Biochemist: The target is the RteC protein from Bacteroidota: MKTSSTYYDNKVAHIIANELLYTYMLTKINPEENPDTILQNLDANKDISWTNSQNALIELIYALYVSNSITHGKIGIRKLALIFQILFRTPLNDIHHSFHRMKTRAGSRTAFLDQLKISLEEYMDKDL

The starting minibinder is: GLSKKQKAFFKRLSKKIRNLLLILKNAAEVLGDDPELKKGIIPYFKQYLRVGKLVVDRYDPNDPDVKKARKNIAKLEKFLKKFEAQ

Co-folded model of the target and the binder:
Amino acid sequence: MKTSSTYYDNKVAHIIANELLYTYMLTKINPEENPDTILQNLDANKDISWTNSQNALIELIYALYVSNSITHGKIGIRKLALIFQILFRTPLNDIHHSFHRMKTRAGSRTAFLDQLKISLEEYMDKDL
Amino acid sequence: GLSKKQKAFFKRLSKKIRNLLLILKNAAEVLGDDPELKKGIIPYFKQYLRVGKLVVDRYDPNDPDVKKARKNIAKLEKFLKKFEAQ
């Protein structure tokens, strides 16, 4: 019988697989290497980061949450948001407050999702 | 002394560590009753601490940017120990 901690560690590793890849690359830094080489490798192995607005990330997180696309809809919004904070190394502000503001904006309430749809369709249409 | 590139790197490292501390504080708030996810993220923070300590220990301990990075690493490590003990 496997111990429960070993089983649960494997399940969580699947949840943050992209972050584990970045962490694995960091473990390739040899302590015996020249310090300047270590610094150069850390810079060259760029952090995975979110480069759009925090509001765009929050919009995406809520869309995934309400569509039940993650863990068959059995993950709460706060845990889902935490996973994205870890993945992108970006702490998020009060996501409930940000979502409320998006609900009440004039114009598109889903501007980032609209952009994603357009960008993806343009990519699909390339060289047709 | 540190070169311009090395000083810039340590400033970026300090910001990364401060961000990780904020994320870990958020995790403590969210994962108080989820031991499996809590256990899963601890190795990630420990790896960052290991790399951060390795880097800062190789450079002038009196340089202000190295000192600041070391201070931020100490803050993250202290909080991680509390997080593990919960």
């Amino acid at each position: 019988m496997k111990t429960s901690s070993t089983y649960y560690d494997n399940k969580v590793a699947h949840i943050i697989a992209n972050e584990l890849l970045y962490t694995y690359m960091l473990t390739k830094i040899n302590p015996e290497e020249n310090p300047d080489t270590i610094l150069q490798n850390l810079d060259a192995n760029k952090d995975i980061s979110w480069t759009n607005s925090q509001n765009a990330l929050i919009e995406l997180i809520y869309a995934l949450y309400v569509s039940n696309s993650i863990t068959h809809g059995k993950i709460g919004i706060r845990k889902l948001a935490l996973i994205f904070q870890i993945l992108f190394r970006t702490p998020l502000n009060d996501i409930h407050h940000s979502f409320h503001r998006m609900k009440t904006r004039a114009g598109s309430r889903t501007a980032f999702l609209d952009q994603l749809k357009i960008s993806l369709e343009e990519y699909m249409d390339k060289d047709l | 002394g540190l070169s311009k590139k090395q000083k810039a790197f340590f400033k970026r490292l300090s910001k990364k560590i401060r961000n990780l501390l904020l994320i870990l504080k958020n995790a403590a708030e969210v994962l108080g009753d989820d031991p499996e996810l809590k256990k899963g993220i601890i190795p990630y923070f420990k790896q960052y601490l290991r790399v951060g300590k390795l880097v800062v220990d190789r450079y002038d301990p009196n340089d202000p940017d190295v000192k600041k990075a070391r201070k931020n690493i100490a803050k993250l490590e202290k909080f991680l120990k509390k997080f593990e003990a919960q």

Structural biologist: All structures and binding effects here are computed predictions, not measurements.

Biochemist: What do F9L, K16I, N19K and A27V do in the binder's first helix?

Structural biologist: They are predicted to weaken binding, so the starting design remains the parent. Binder L9 keeps target L39 but loses L42, and I16 cannot form lysine's salt bridge to target D47. The pose also shifts, so no single mutation can be blamed.

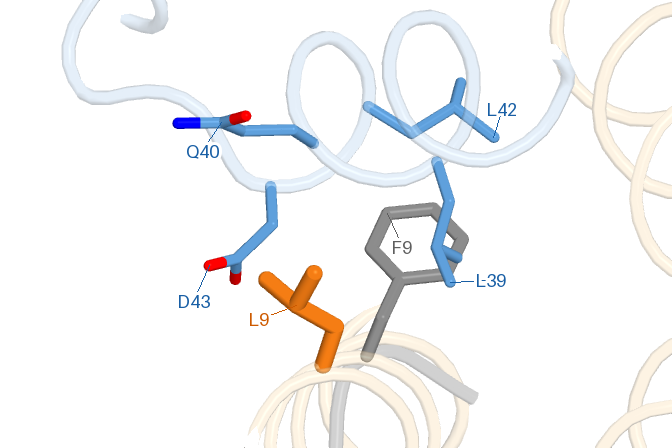
F9L is shown with the old side chain gray, the new one orange, and target L39, Q40, L42 and D43 blue. Each close-up shows one of several predicted models, with close polar atoms joined by dashes; the description keeps to bonds found in a majority of the models.

Biochemist: What about A27V, E29D, D34S and L37K?

Structural biologist: That mutant is predicted to be strongly deleterious, and its placement is uncertain. The parent's A27 rests against target L82, while its loop residue D34 pairs with target K79. Crowding the former or neutralizing the latter might be responsible.

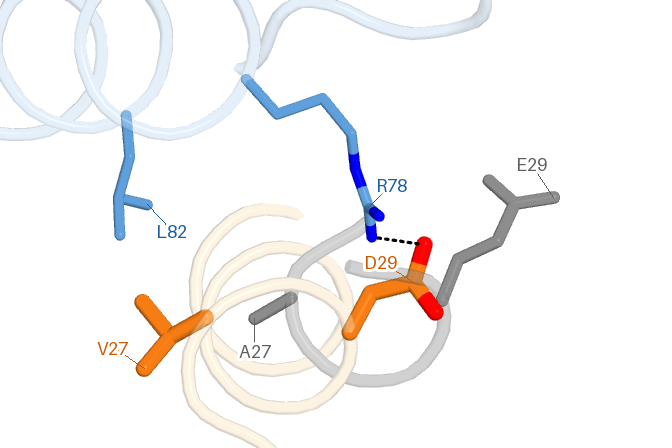
A27V and E29D appear with target R78 and L82.

Biochemist: And L22S with A27L?

Structural biologist: Predicted binding weakens greatly, again without a reliable pose. Serine removes the binder leucine that covers target P91, and leucine may be too big for alanine's spot beside target L82.

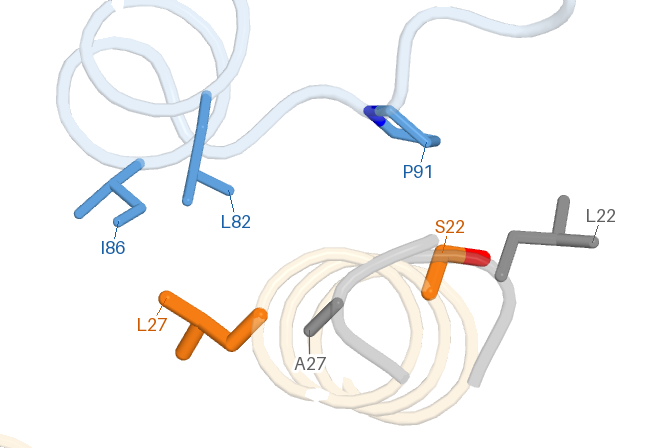
A27L and L22S appear with target L82, I86 and P91.

Biochemist: How does L31F fare with R58K, in the second helix?

Structural biologist: The pair is predicted to be deleterious. Binder F31 retains target K79 and L82, though neighboring V30 loses K79. Binder R58 hydrogen-bonds to the backbone of target P31 and E33, whereas lysine, with its smaller charged group, keeps only the P31 bond.

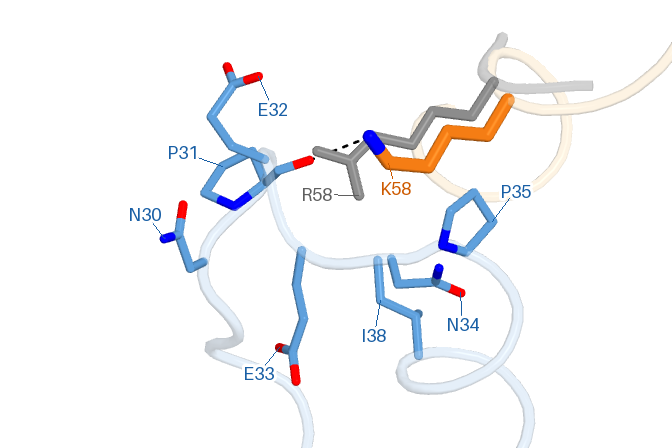
R58K is shown with target P31, E33, P35 and I38.

Biochemist: What happens with N19Y, L22R, E29R and K39F?

Structural biologist: They are predicted to weaken binding sharply. No dependable pose emerges, but the parent's N19 and L22 both lie against target P91, whose nonpolar ring may be poorly served by added bulk or charge.

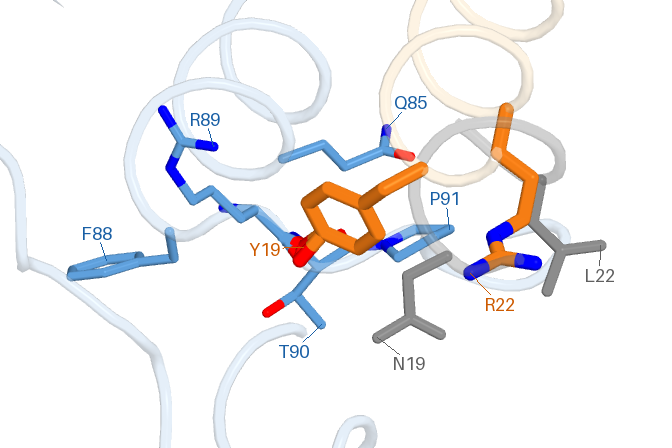
N19Y and L22R appear with target R89, T90 and P91.

Biochemist: And Q6E with R12H, early in the first helix?

Structural biologist: The predicted effect is deleterious. Binder Q6 hydrogen-bonds to target D36, which glutamate might repel. Shorter and mostly neutral, binder H12 touches target K46 instead of forming a salt bridge with D43, and the binder moves.

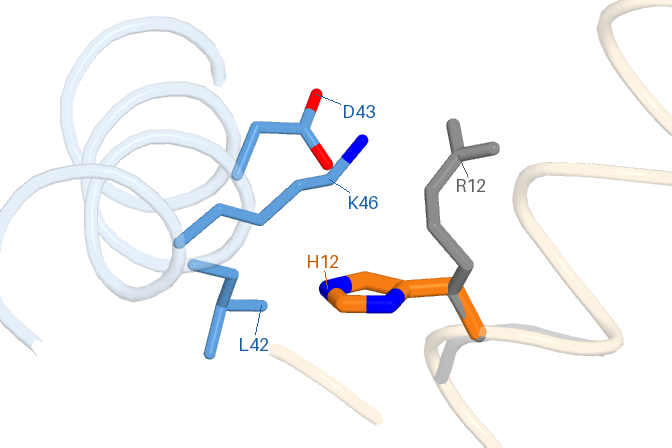
R12H appears with target L42, D43 and K46, the old binder overlaid on the new pose.

Biochemist: What about L13I, L20G, Y44L and Q47L?

Structural biologist: These are predicted to strengthen binding greatly, and this mutant becomes the parent. On the second helix, L44 exchanges tyrosine's contacts with target E19, I86 and R89 for nonpolar I16, A17 and L21. On the first, I13 gains target L42 and D43. Binder G20 and L47 only graze the target.

In the shifted pose, binder K16 trades its salt bridge for hydrogen bonds to the target backbone at L42 and N45, while binder N19 bonds to the backbone of R89. Better nonpolar packing plausibly helps, but the four mutations share the credit.

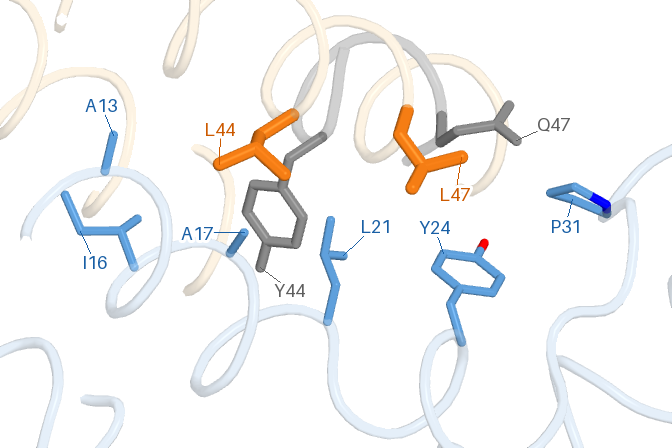
Y44L and Q47L appear with target I16, A17, L21 and P31, the old binder overlaid on the new pose.

Biochemist: How do R12K, K16L, L44M and V51W affect this parent?

Structural biologist: They are predicted to be highly deleterious. Binder K12 preserves the salt bridge to target D43, but leucine's side chain cannot donate K16's hydrogen bonds, and M44 leaves the nonpolar patch. Binder position 51 moves from target P31 to L42, perhaps because tryptophan's bulk forces a rearrangement.

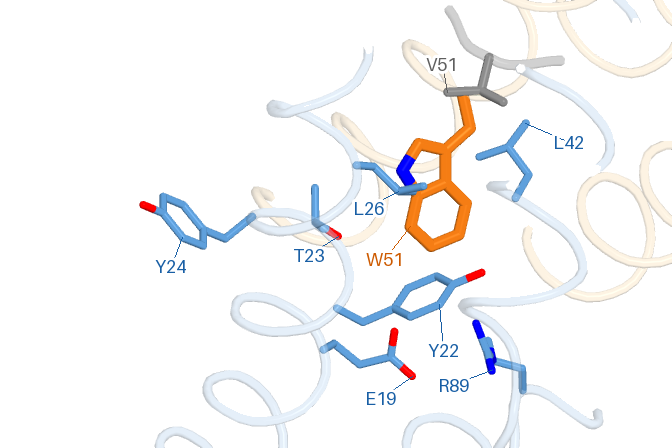
V51W is shown with target Y22, L26 and L42.

Biochemist: And R12H with L47F?

Structural biologist: Binding is predicted to weaken. Binder F47 gains packing against target L26, T27 and I38, but H12 replaces the salt bridge to target D43 with a hydrogen bond. Both mutants containing R12H fare worse, suggesting that the charge matters, though neither isolates it.

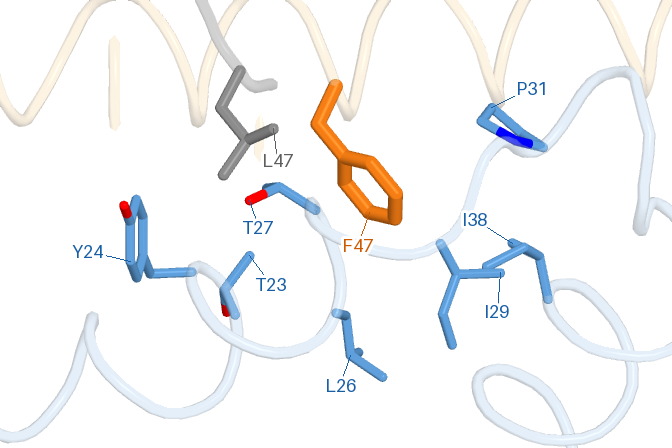
L47F appears with target L26, T27 and I38.

Biochemist: What do Y48I and R50K do in the second helix?

Structural biologist: A large loss of binding is predicted. The parent's Y48 lies against target L20 and L21 and hydrogen-bonds to the L20 backbone, while its R50 pairs with target E32. Neither replacement holds a steady contact, possibly because both are shorter and isoleucine lacks the hydroxyl.

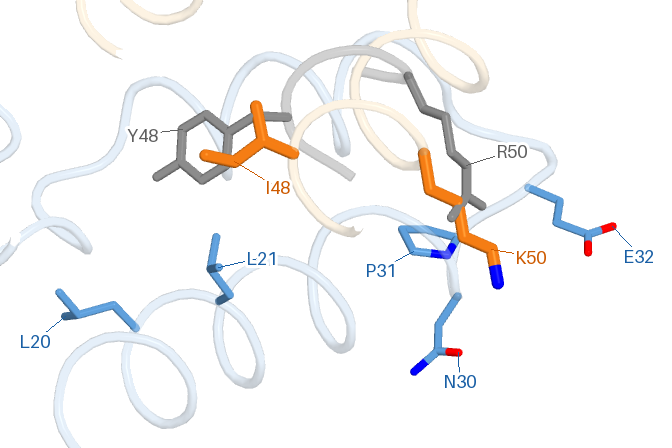
Y48I and R50K appear with target L20, L21 and E32.

Biochemist: And N19Y with L22F in the first?

Structural biologist: This pair is predicted to weaken binding substantially. Binder F22 still meets target P91, but Y19 loses asparagine's bond to the target R89 backbone, and binder N26 loses its bond to the L92 backbone. Two aromatic rings may fit poorly against this target loop.

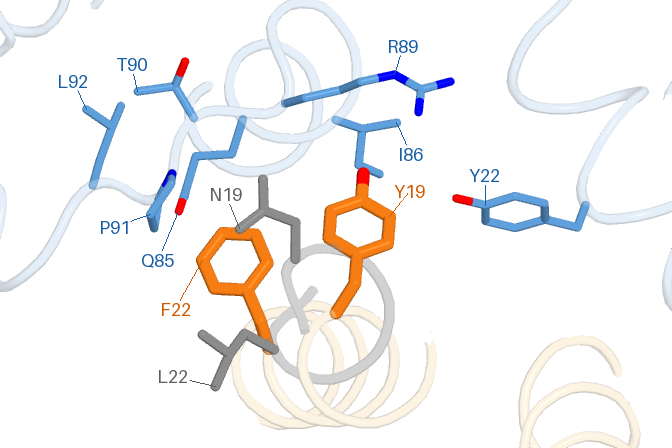
N19Y and L22F are shown with target R89, P91 and L92.

Biochemist: What about L31Y and E36F, flanking the loop between the helices?

Structural biologist: They are predicted to be strongly deleterious. Both rings reach target D9, and F36 also meets target A13. However, the pose shifts and binder I13 and K16 lose their hold on target L42, so the new contacts seem to come at the expense of better ones.

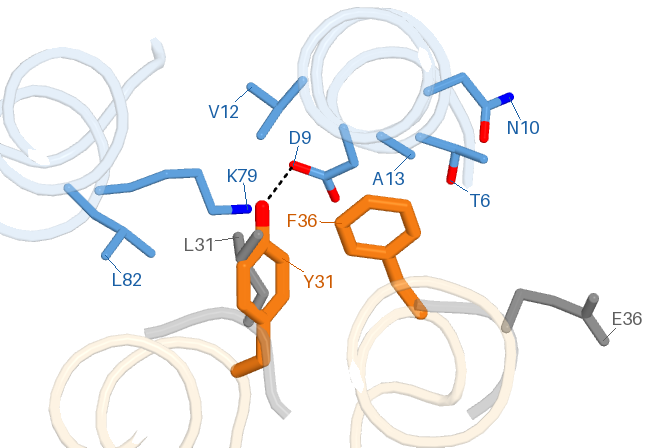
L31Y and E36F appear with target D9, A13, K79 and L82.

Biochemist: How about I17Y, I23L, A27K and L44I?

Structural biologist: Predicted binding falls steeply, with no trustworthy pose to interpret. In the parent, I17 touches target L42, I23 nestles against target Q85 and R89 through P91, and A27 and L44 meet nonpolar patches. Changing size, branching and charge together may spoil those fits.

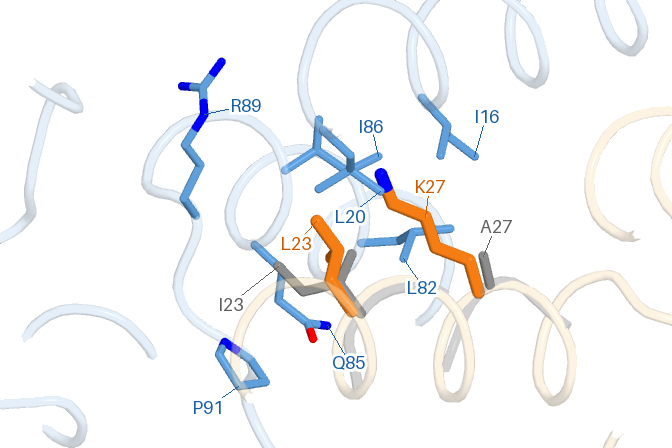
I23L and A27K appear with target L82, Q85, R89 and P91, the mutant overlaid on the parent's pose.

Biochemist: What happens with R50K and R58E?

Structural biologist: The mutant is predicted to bind far more weakly. The parent's R50 and R58 form salt bridges with target E32 and D36 respectively, and both disappear. Binder E58 pairs instead with target K28 in an altered pose, consistent with repulsion from D36.

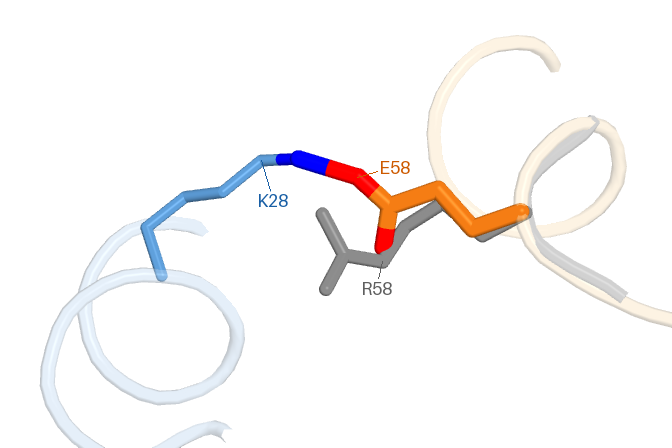
R58E appears with target K28, the old binder overlaid on the new pose.

Biochemist: And R58E with L47S?

Structural biologist: That too is predicted to be highly deleterious. Binder S47 loses leucine's light contacts, E58 ends up against target T6, and binder F9 comes away from target L39 and D43. The charge reversal is a likely contributor, though it never appears alone.

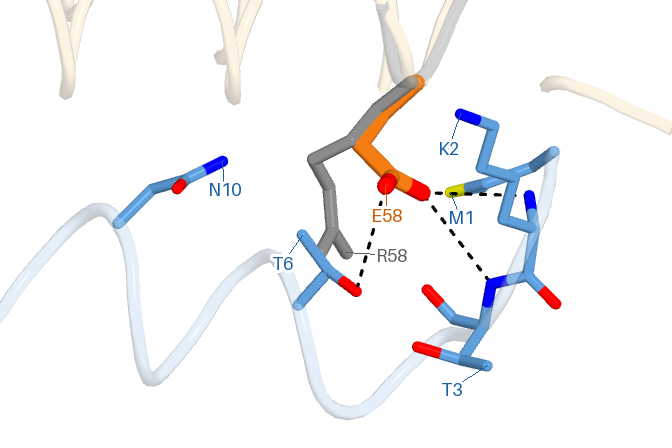
R58E appears with target T3, T6 and N10, the old binder overlaid on the new pose.

Biochemist: What about R58K with Y59F, in the adjoining loop?

Structural biologist: The pair is predicted to be beneficial and is carried forward. Binder K58 keeps arginine's salt bridge to target D36 and its packing against L39, while position 59 has no steady contact before or after. Elsewhere, binder L24 gains target L21, binder D34 and L37 gain target H14, and binder F9 loses target L39. The local contacts don't explain the gain. R58K also occurs in the weaker L31F mutant, so lysine isn't necessarily better.

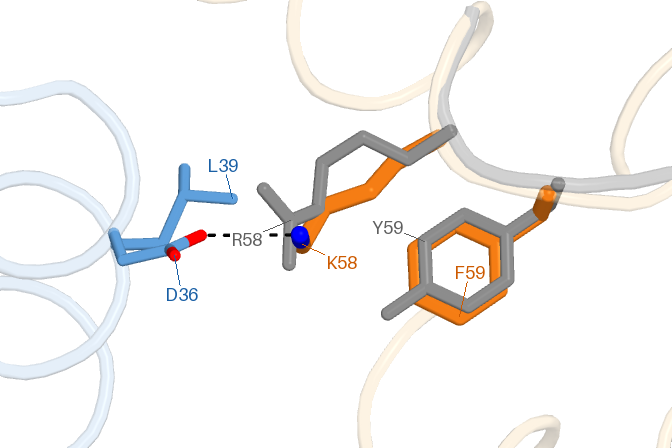
R58K and Y59F appear with target D36 and L39, the old binder overlaid on the new pose.

Biochemist: Which design is best overall?

Structural biologist: The one carrying L13I, L20G, Y44L, Q47L, R58K and Y59F, predicted to bind far more strongly than the start: GLSKKQKAFFKRISKKIRNGLLILKNAAEVLGDDPELKKGIIPLFKLYLRVGKLVVDKFDPNDPDVKKARKNIAKLEKFLKKFEAQ

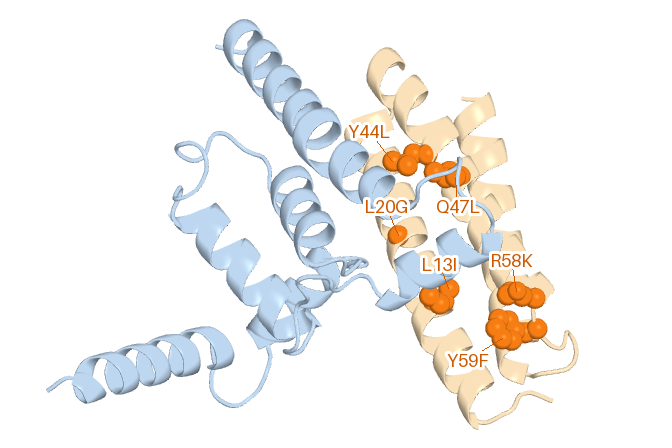
The final complex shows the target pale blue, the binder pale orange and the mutated side chains as orange spheres.

Biochemist: So what does this target want from a binder?

Structural biologist: The predictions favor a nonpolar first-helix face: binder I13 and I17 against target L42, L22 and I23 against target P91, and small A27 with V30 and L31 around target L82. Binder K16, N19 and N26 supply hydrogen bonds to the target backbone, while positive side chains at binder 12 and 58 meet target D43 and D36.

On the second helix, they favor leucines at 44 and 47 and tyrosine at 48. In the final model these cover target Y22, M25, L26, I29 and P31, although their exact partners vary between models.

They disfavor negative charge at binder 58, histidine at 12, larger residues at 27, aromatics at 19 and 31, and nonpolar replacements for K16. Each preference is an inference from mutations made in combination.